Editing an antibody Fv against IpgF

The target was IpgF, a protein from Shigella sonnei. The binding site lay on its helices and mixed charged side chains with hydrophobic ones.

Target sequence, possibly one domain of the protein: ADCWDKAGERYNIPSSLLKAIAEKESGFNKFAVNVNNNGSKDYGIMQINDFHSKRLREMGYSEEMLISHPCLSVHYAAKLLNEFMMMYGRGWEAVGAYNAGTSPKKKKERLKYAEDIYRRYLRIAAESKQNNRRI

Starting Fv: VH: QVQLVQSGAEVKKPGASVKVSCKASGYTFTDSEIHWVRQAPGQGLEWMGRIILAIDTIKYAPRLQDRVTMTRDTSTSTVYMELSSLRSEDTAVYYCARLGPDDDAYWGQGTTVTVSS VL: DVVMTQSPLSLPVTLGQPASISCKSSQSVVDDGGYNWLNWFQQRPGQSPRRLIYWGSRRASGVPDRFSGSGSGTDFTLKISRVEAEDVGVYYCMQDLDTPYTFGQGTRLEIK

The two are predicted to dock like this:
């Protein structure tokens, strides 16, 4: 199983959902680095914000490893999403929190992001079914 | 089997409101998008809006957004469309439809709304 | 709003002959993953619409293989390889990439 499947299994998250987030965040570009308006940076295929740098270092990882080890980025994103799911339940507002955070004032932004991911997820999940039939 | 069953025909006067129901069965209600589409006599199809039930989000056609309201009742697996301040040009057949971006698409039987003075 | 323009608007066809309907959008209906968010619907007289094609070219379940969709970006075509009597009705293209979702004007297919 690939790292999308392994990360998904660990946190009970469909691998197609993790791929939908990757597509939105970076277009699957493992080298992506984006500078936000406040000067913070998002790294790698899952666009992990440097807000998480301290926790990543405590786990033994660096920001460079989010780029050089895309499976680490996928695993950490799944961990983050699971934490949001513990806050909101296993639904689409949790997905929205991946982008818009957890402020009570940001529900509209969370739902906007969630809708984009939902439409990507449906498309990607449908392609996975077709490919699995051939394997 | 998937079914969308709509409420019956309505005759209304200008200025009134109409509320059309669309009861879904044969699938998990919250796994779908429900769209509302209308068709004036002899005319084409006009998209009015949709609700993505999995996310509980709604988009309306901008031309109608001040007059249309879509709601849902999960306990009865029913979606509602209410159109207010009715005019004669709102005379149409109103359809609900499950129209995801995937293979599955199903339409209700249509509800005729006639607006006449 | 994305404007969907169909041609022809009226299409008389001899039974057993091919038919072709064009749909052009005022802007691209392709998402950033390369998918065409373009649907074709058939509405037989007195009936609700039924989806024939989604994502530009994929045939919906239960739709006969004489129906095919092609095209990308802004230019799309629905083809019927051999028209049958049951194909009489109005055909609509629809984009569902950007809200408001929009339909073409419709093409009325009739048997000569």
């Amino acid at each position: 199983a690939d790292c999308w499947d392994k990360a998904g299994e660990r946190y009970n998250i469909p691998s197609s959902l993790l791929k939908a987030i990757a597509e939105k965040e970076s277009g699957f570009n493992k080298f992506a680095v984006n500078v936000n308006n406040n000067g913070s940076k998002d790294y790698g295929i899952m666009q992990i914000n440097d807000f998480h740098s301290k926790r990543l270092r405590e786990m033994g990882y660096s920001e460079e490893m989010l780029i050089s080890h895309p499976c680490l980025s996928v695993h950490y994103a799944a961990k983050l999403l699971n934490e949001f799911m513990m806050m909101y339940g296993r639904g689409w507002e949790a997905v929205g929190a991946y982008n818009a955070g957890t402020s009570p004032k940001k529900k509209k932004e969370r739902l906007k992001y969630a809708e984009d991911i939902y439409r990507r997820y449906l498309r990607i999940a449908a392609e996975s079914k077709q490919n699995n039939r051939r394997i | 089997q998937v079914q969308l069953v709509q409420s019956g025909a309505e005759v209304k006067k200008p200025g009134a409101s109409v509320k059309v129901s669309c009861k879904a069965s044969g699938y998990t209600f919250t796994d779908s998008e429900i769209h509302w589409v209308r068709q004036a006599p002899g005319q084409g199809l006009e998209w009015m809006g949709r609700i993505i039930l999995a996310i509980d989000t709604i988009k309306y056609a901008p031309r109608l957004q001040d007059r249309v309201t879509m709601t849902r009742d999960t306990s009865t697996s029913t979606v509602y469309m209410e159109l207010s301040s009715l005019r004669s040009e709102d005379t149409a057949v109103y359809y609900c439809a499950r129209l995801g971006p995937d293979d599955d698409a199903y339409w209700g039987q249509g509800t005729t709304v006639t607006v006449s003075s | 709003d994305v404007v969907m323009t169909q041609s022809p608007l009226s299409l008389p066809v001899t039974l057993g002959q091919p038919a072709s309907i064009s749909c052009k959008s005022s802007q691209s209906v392709v998402d950033d993953g390369g998918y065409n968010w373009l649907n074709w619907f058939q509405q037989r007289p007195g009936q609700s619409p039924r989806r024939l094609i989604y994502w530009g070219s994929r045939r919906a379940s239960g739709v006969p293989d004489r129906f095919s969709g092609s095209g990308s970006g802004t230019d799309f075509t629905l083809k019927i390889s051999r028209v049958e009597a049951e194909d009489v009705g109005v055909y609509y293209c629809m984009q569902d990439l950007d809200t408001p979702y929009t339909f073409g004007q419709g093409t009325r297919l009739e048997i000569k």

All structures and binding outcomes here were predictions, with no experimental measurements behind them. H: and L: mark the binder's heavy and light chains, and unprefixed residues belong to IpgF. Numbering runs sequentially along each chain. Each step was made on, and compared with, the best design so far, called the reference.

Step 1 paired H:I55N with H:P101L, and predicted binding fell sharply. H:Ile55 in CDR-H2 had rested against Trp92, Ala114, Glu115 and Tyr118, and H:Pro101 in CDR-H3 against Leu122. The edited Fv had no reliable placement. A polar asparagine may have suited that largely hydrophobic patch poorly, but neither edit was isolated.

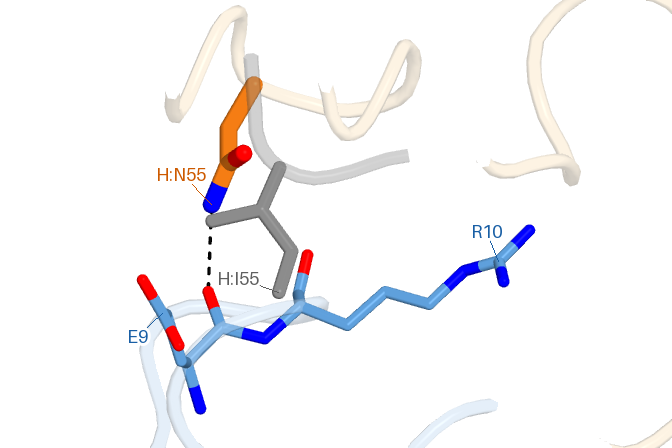
H:I55N near target Glu9 and Arg10, with the old binder laid onto the new pose (old side chain gray, new orange, target residues blue). Here and below, any dashes link polar atoms that lie close in one sampled model; the discussion ignores those that don't recur across predictions.

In step 2, H:L53I and L:W37L shifted predicted binding very unfavorably. H:Leu53 in CDR-H2 had lacked a consistent contact, whereas L:Trp37 in CDR-L1 had lain against Arg119. Losing the broad ring was a plausible cause, though the new complex was too uncertain to interpret.

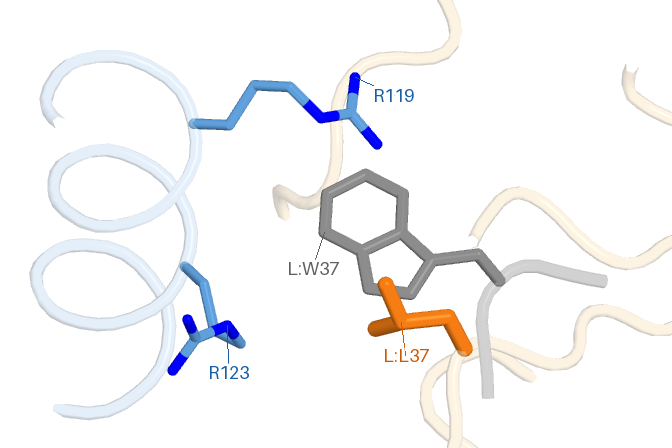
L:W37L with target Arg119 and Arg123.

Introduced in step 3, H:I55V with L:W37F was roughly neutral for modelled binding, and neither was kept. Valine retained isoleucine's partners, while phenylalanine left Arg119 and only grazed Arg123. Elsewhere, H:Lys59 gained a salt bridge to Glu115, and L:Tyr54 and L:Arg58 gained hydrogen bonds to Gln130, perhaps offsetting lost light-chain contacts with Arg119 and Ala126.

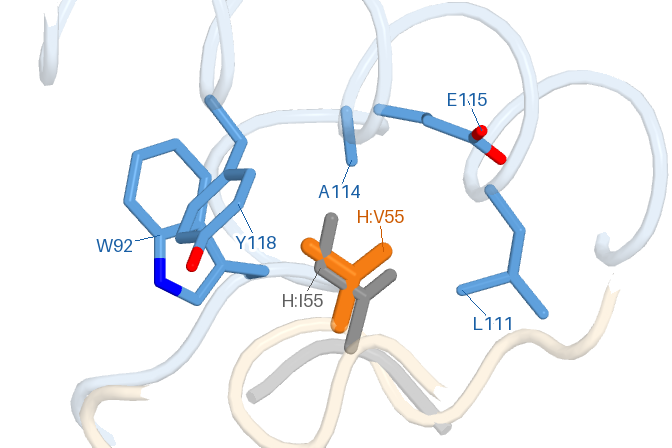
H:I55V with target Trp92, Leu111, Ala114, Glu115 and Tyr118.

Step 4 combined H:S32G with H:I55V, and predicted binding rose, making this the reference. Valine again covered the same patch, and glycine in CDR-H1 brushed Tyr118 as serine had. L:Trp55 lost its packing against Ala126. These contacts did not explain the gain.

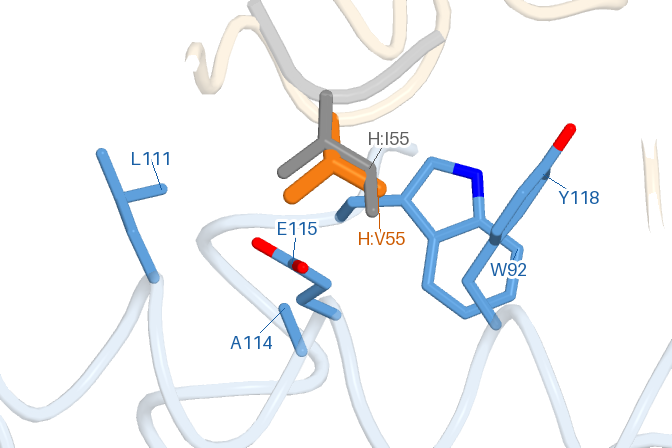
H:I55V beside target Trp92, Leu111, Ala114, Glu115 and Tyr118.

In step 5, H:V55L and L:W37E moved expected binding far below the reference and left no dependable pose. Leucine changed the branching of the side chain facing Trp92 and Tyr118, and glutamate replaced the ring against Arg119. Either could have spoiled the fit, despite glutamate's complementary charge.

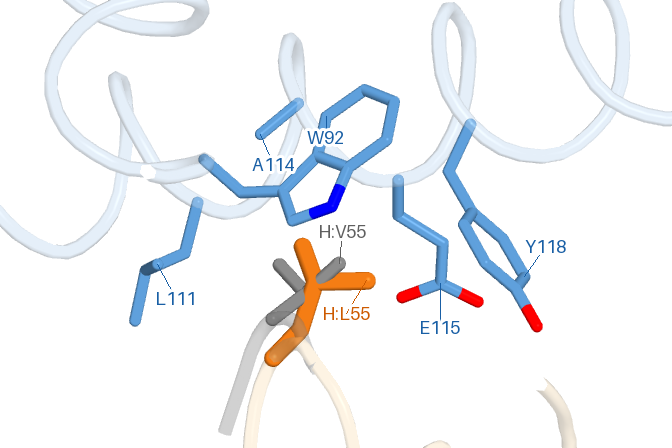
H:V55L with target Trp92, Leu111, Ala114, Glu115 and Tyr118.

Added in step 6, H:A105S and L:G33A were a slight improvement for predicted binding, and both were carried forward. Neither alanine nor serine at H:105 in CDR-H3 held a lasting contact. L:Ala33 in CDR-L1 kept glycine's faint touch on Glu23 and also grazed Arg123, so its methyl group may have helped a little.

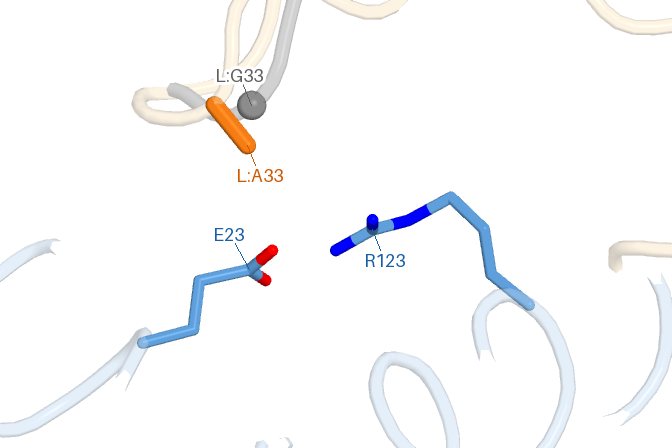
L:G33A with target Glu23 and Arg123.

Step 7 made L:D96N in CDR-L3; computed binding stayed about level, and the reference stood. The hydrogen bond to Arg119 ran through backbone and survived, which may explain why the charge seemed dispensable. L:Tyr35 lost its hydrogen bond to Glu127 without evident cost.

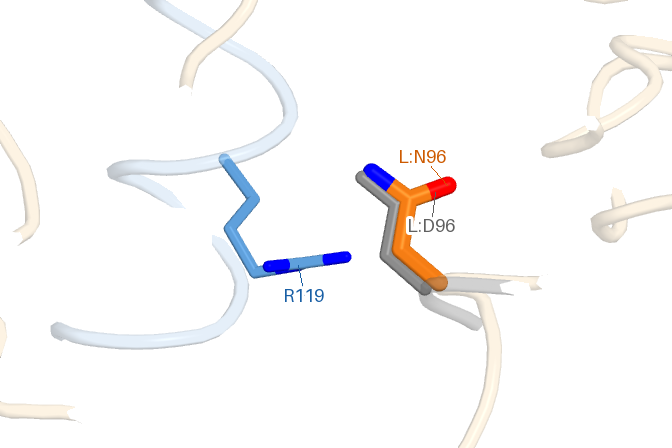
L:D96N with target Arg119.

In step 8, H:T57M and L:Y35Q shifted predicted binding steeply downward. H:Thr57 in CDR-H2 had touched Leu111 and hydrogen-bonded to Glu115; methionine merely lay against Glu115. In CDR-L1, glutamine kept L:Tyr35's contact with Arg123 but lost Glu127. The salt bridge from H:Glu33 to Arg119 also broke. New contacts, including a bridge from H:Asp102 to Lys129, apparently could not compensate.

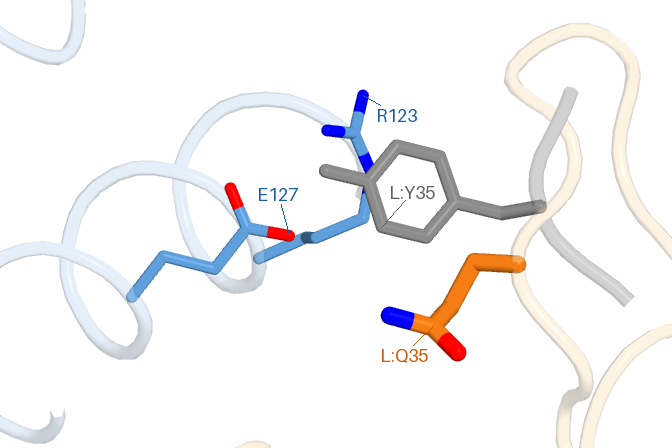
L:Y35Q with target Arg123 and Glu127.

Introduced in step 9, H:A54Y with L:W37Y was a large setback for modelled binding. H:Ala54 in CDR-H2 had sat against Tyr118, and L:Trp37 against Arg119. Tyrosine might have crowded the first position or substituted poorly at the second, but there was no trustworthy pose to judge from.

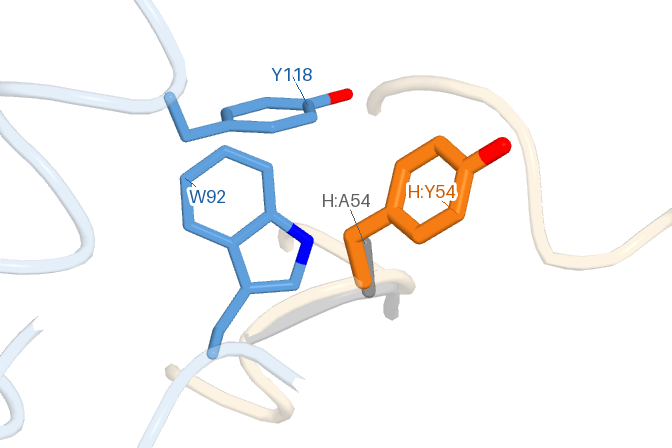
H:A54Y with target Trp92 and Tyr118.

Step 10 paired H:T57R with L:R58K, and predicted binding declined. Arginine lay against Leu111 and Glu115, exchanging threonine's hydrogen bond to Glu115 for a salt bridge. Lysine in CDR-L2 lost L:Arg58's marginal contacts with Glu127 and Gln130. CDR-H3 gained bridges to Lys129 and Arg133, so extra charge pairs did not ensure a better prediction.

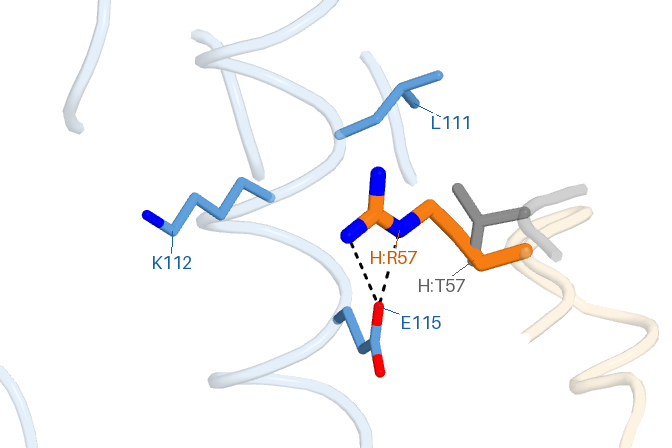
H:T57R with target Leu111, Lys112 and Glu115.

In step 11, H:P101V shifted predicted binding very favorably and joined the reference. Proline had packed only against Leu122, while valine reached Arg119 too. L:Trp37 gave up its packing on Arg119, the positive H:Arg50 no longer sat close to that arginine, and L:Tyr54 gained a hydrogen bond to Gln130. Broader nonpolar contact from CDR-H3 and less repulsion probably contributed.

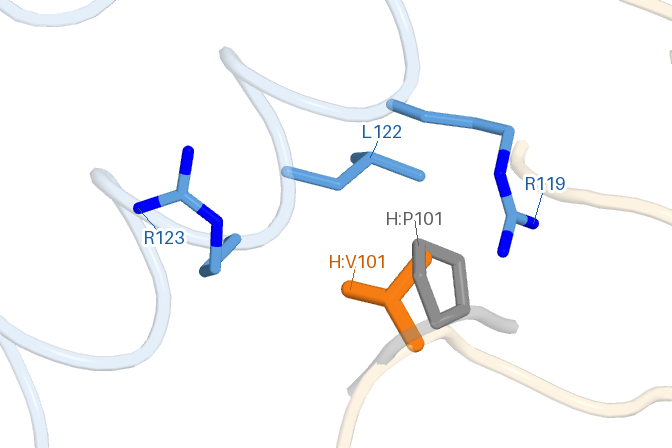
H:P101V with target Arg119, Leu122 and Arg123.

Made in step 12, H:E33Q and H:T57Y were a major setback for expected binding. H:Glu33 in CDR-H1 had formed a salt bridge with Arg119; neutral glutamine only skimmed Tyr118 and Leu122. Tyrosine kept threonine's hydrogen bond to Glu115 but lost Leu111, while H:Ile52 and H:Val55 lost packing on Glu115 and Tyr118, respectively. Both the missing charge and the added bulk were plausible causes.

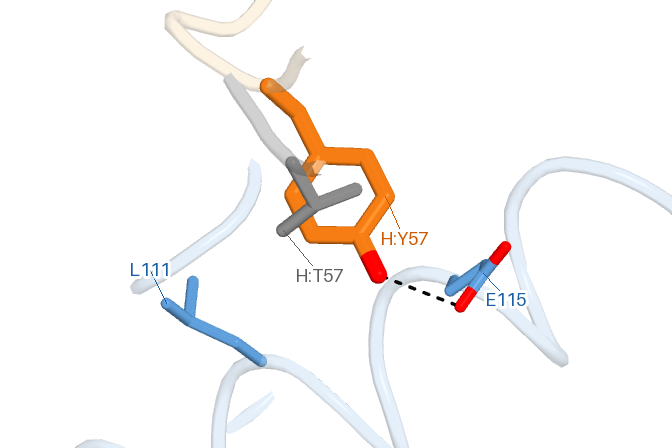
H:T57Y with target Leu111 and Glu115.

Step 13 made H:G100T in CDR-H3, and predicted binding went down. Neither residue contacted the target consistently, but L:Trp37 returned to Arg119 and L:Trp55 lost Glu127. Glycine may have allowed a loop shape that threonine hindered.

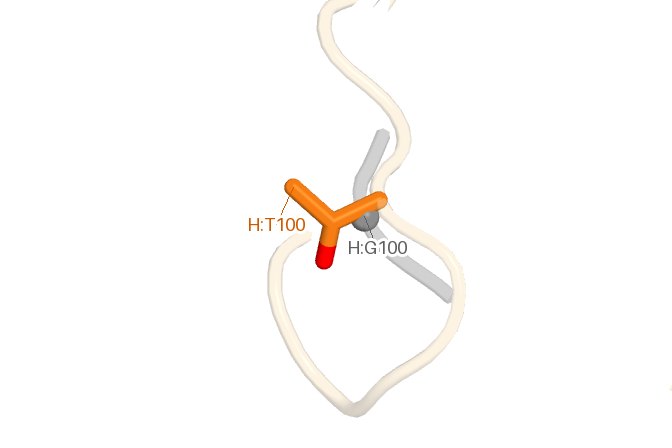
H:G100T, with no target residue close enough to draw.

In step 14, L:W55H pushed computed binding far below the reference. This CDR-L2 tryptophan had spanned Arg123 and Glu127, whereas the smaller histidine reached only Arg123. L:Tyr54 and L:Arg58 lost their hydrogen bonds to Gln130, and H:Arg50 again approached Arg119. Despite gains elsewhere, the large ring seemed important for seating this edge of the interface.

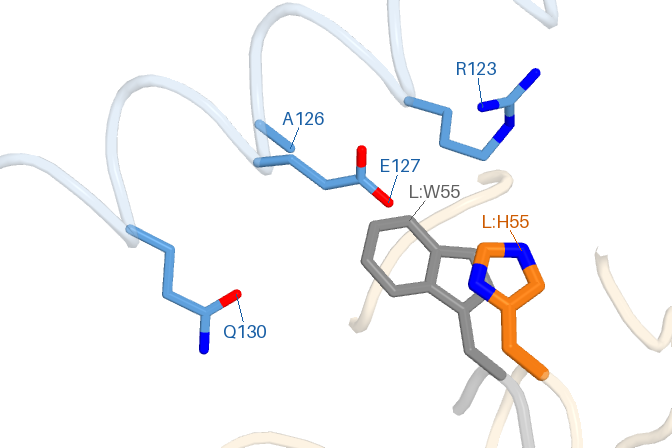
L:W55H with target Arg123, Ala126, Glu127 and Gln130.

Introduced in step 15, H:R50K with L:Y101E was a severe setback for predicted binding. Lysine in CDR-H2 lost H:Arg50's salt bridge to Glu115 and sat near the like-charged Arg119. In CDR-L3, glutamate scarcely reached Arg119, to which L:Tyr101 had hydrogen-bonded. H:Thr57 also lost its Leu111 contact and Glu115 hydrogen bond. Suitable charges apparently could not replace reach and geometry.

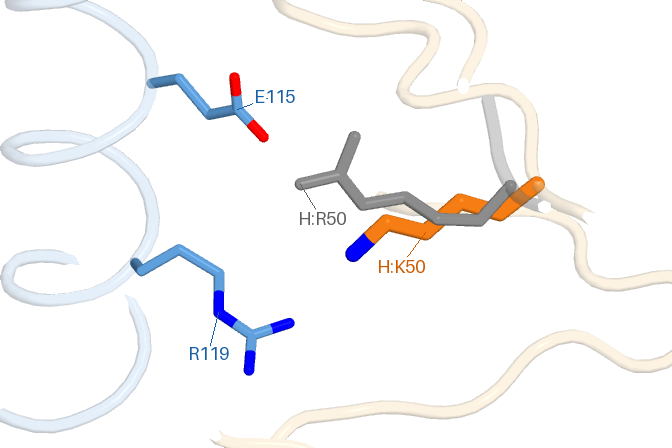
H:R50K with target Glu115 and Arg119.

The best design came from step 11 and carried H:S32G, H:I55V, H:P101V, H:A105S and L:G33A. It was predicted to bind far better than the start, with a confidently modelled interface.

Final Fv: VH: QVQLVQSGAEVKKPGASVKVSCKASGYTFTDGEIHWVRQAPGQGLEWMGRIILAVDTIKYAPRLQDRVTMTRDTSTSTVYMELSSLRSEDTAVYYCARLGVDDDSYWGQGTTVTVSS VL: DVVMTQSPLSLPVTLGQPASISCKSSQSVVDDAGYNWLNWFQQRPGQSPRRLIYWGSRRASGVPDRFSGSGSGTDFTLKISRVEAEDVGVYYCMQDLDTPYTFGQGTRLEIK

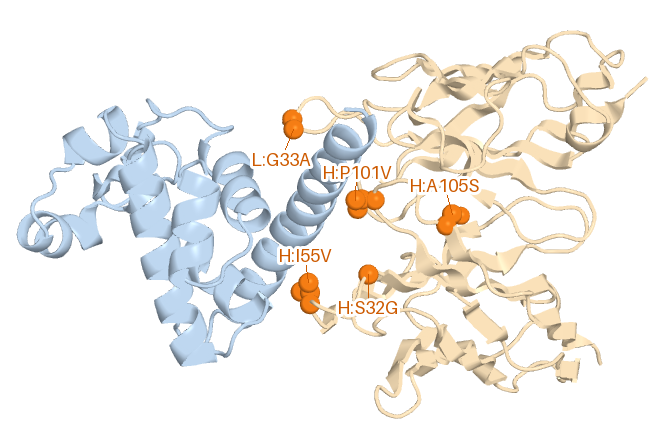
The final complex, with IpgF pale blue, the Fv pale orange and side chains that differ from the start as orange spheres.

Overall, the predictions favored compact nonpolar side chains on the heavy chain: H:Val101 against Arg119 and Leu122, the clearest single gain, and H:Ile52, H:Ala54 and H:Val55 around Tyr118, with H:Val55 also reaching Trp92. They favored well-placed polar partners, namely H:Arg50, H:Lys59 and the small hydroxyl-bearing H:Thr57 for Glu115, H:Glu33 and L:Tyr101 for Arg119, and L:Asp32 and L:Asp31 for Arg120 and Arg123. Large aromatics at L:35, L:37 and L:55 covered the stretch around Arg123 and Glu127.

The predictions argued against shrinking L:Trp55 to histidine or replacing H:Gly100 with threonine. Less certainly, because the edits came in pairs, they disfavored bulk at H:54 or H:57, asparagine or leucine at H:55, leucine at H:101, leucine, glutamate or tyrosine at L:37, and disturbing the side-chain partners of Glu115 and Arg119.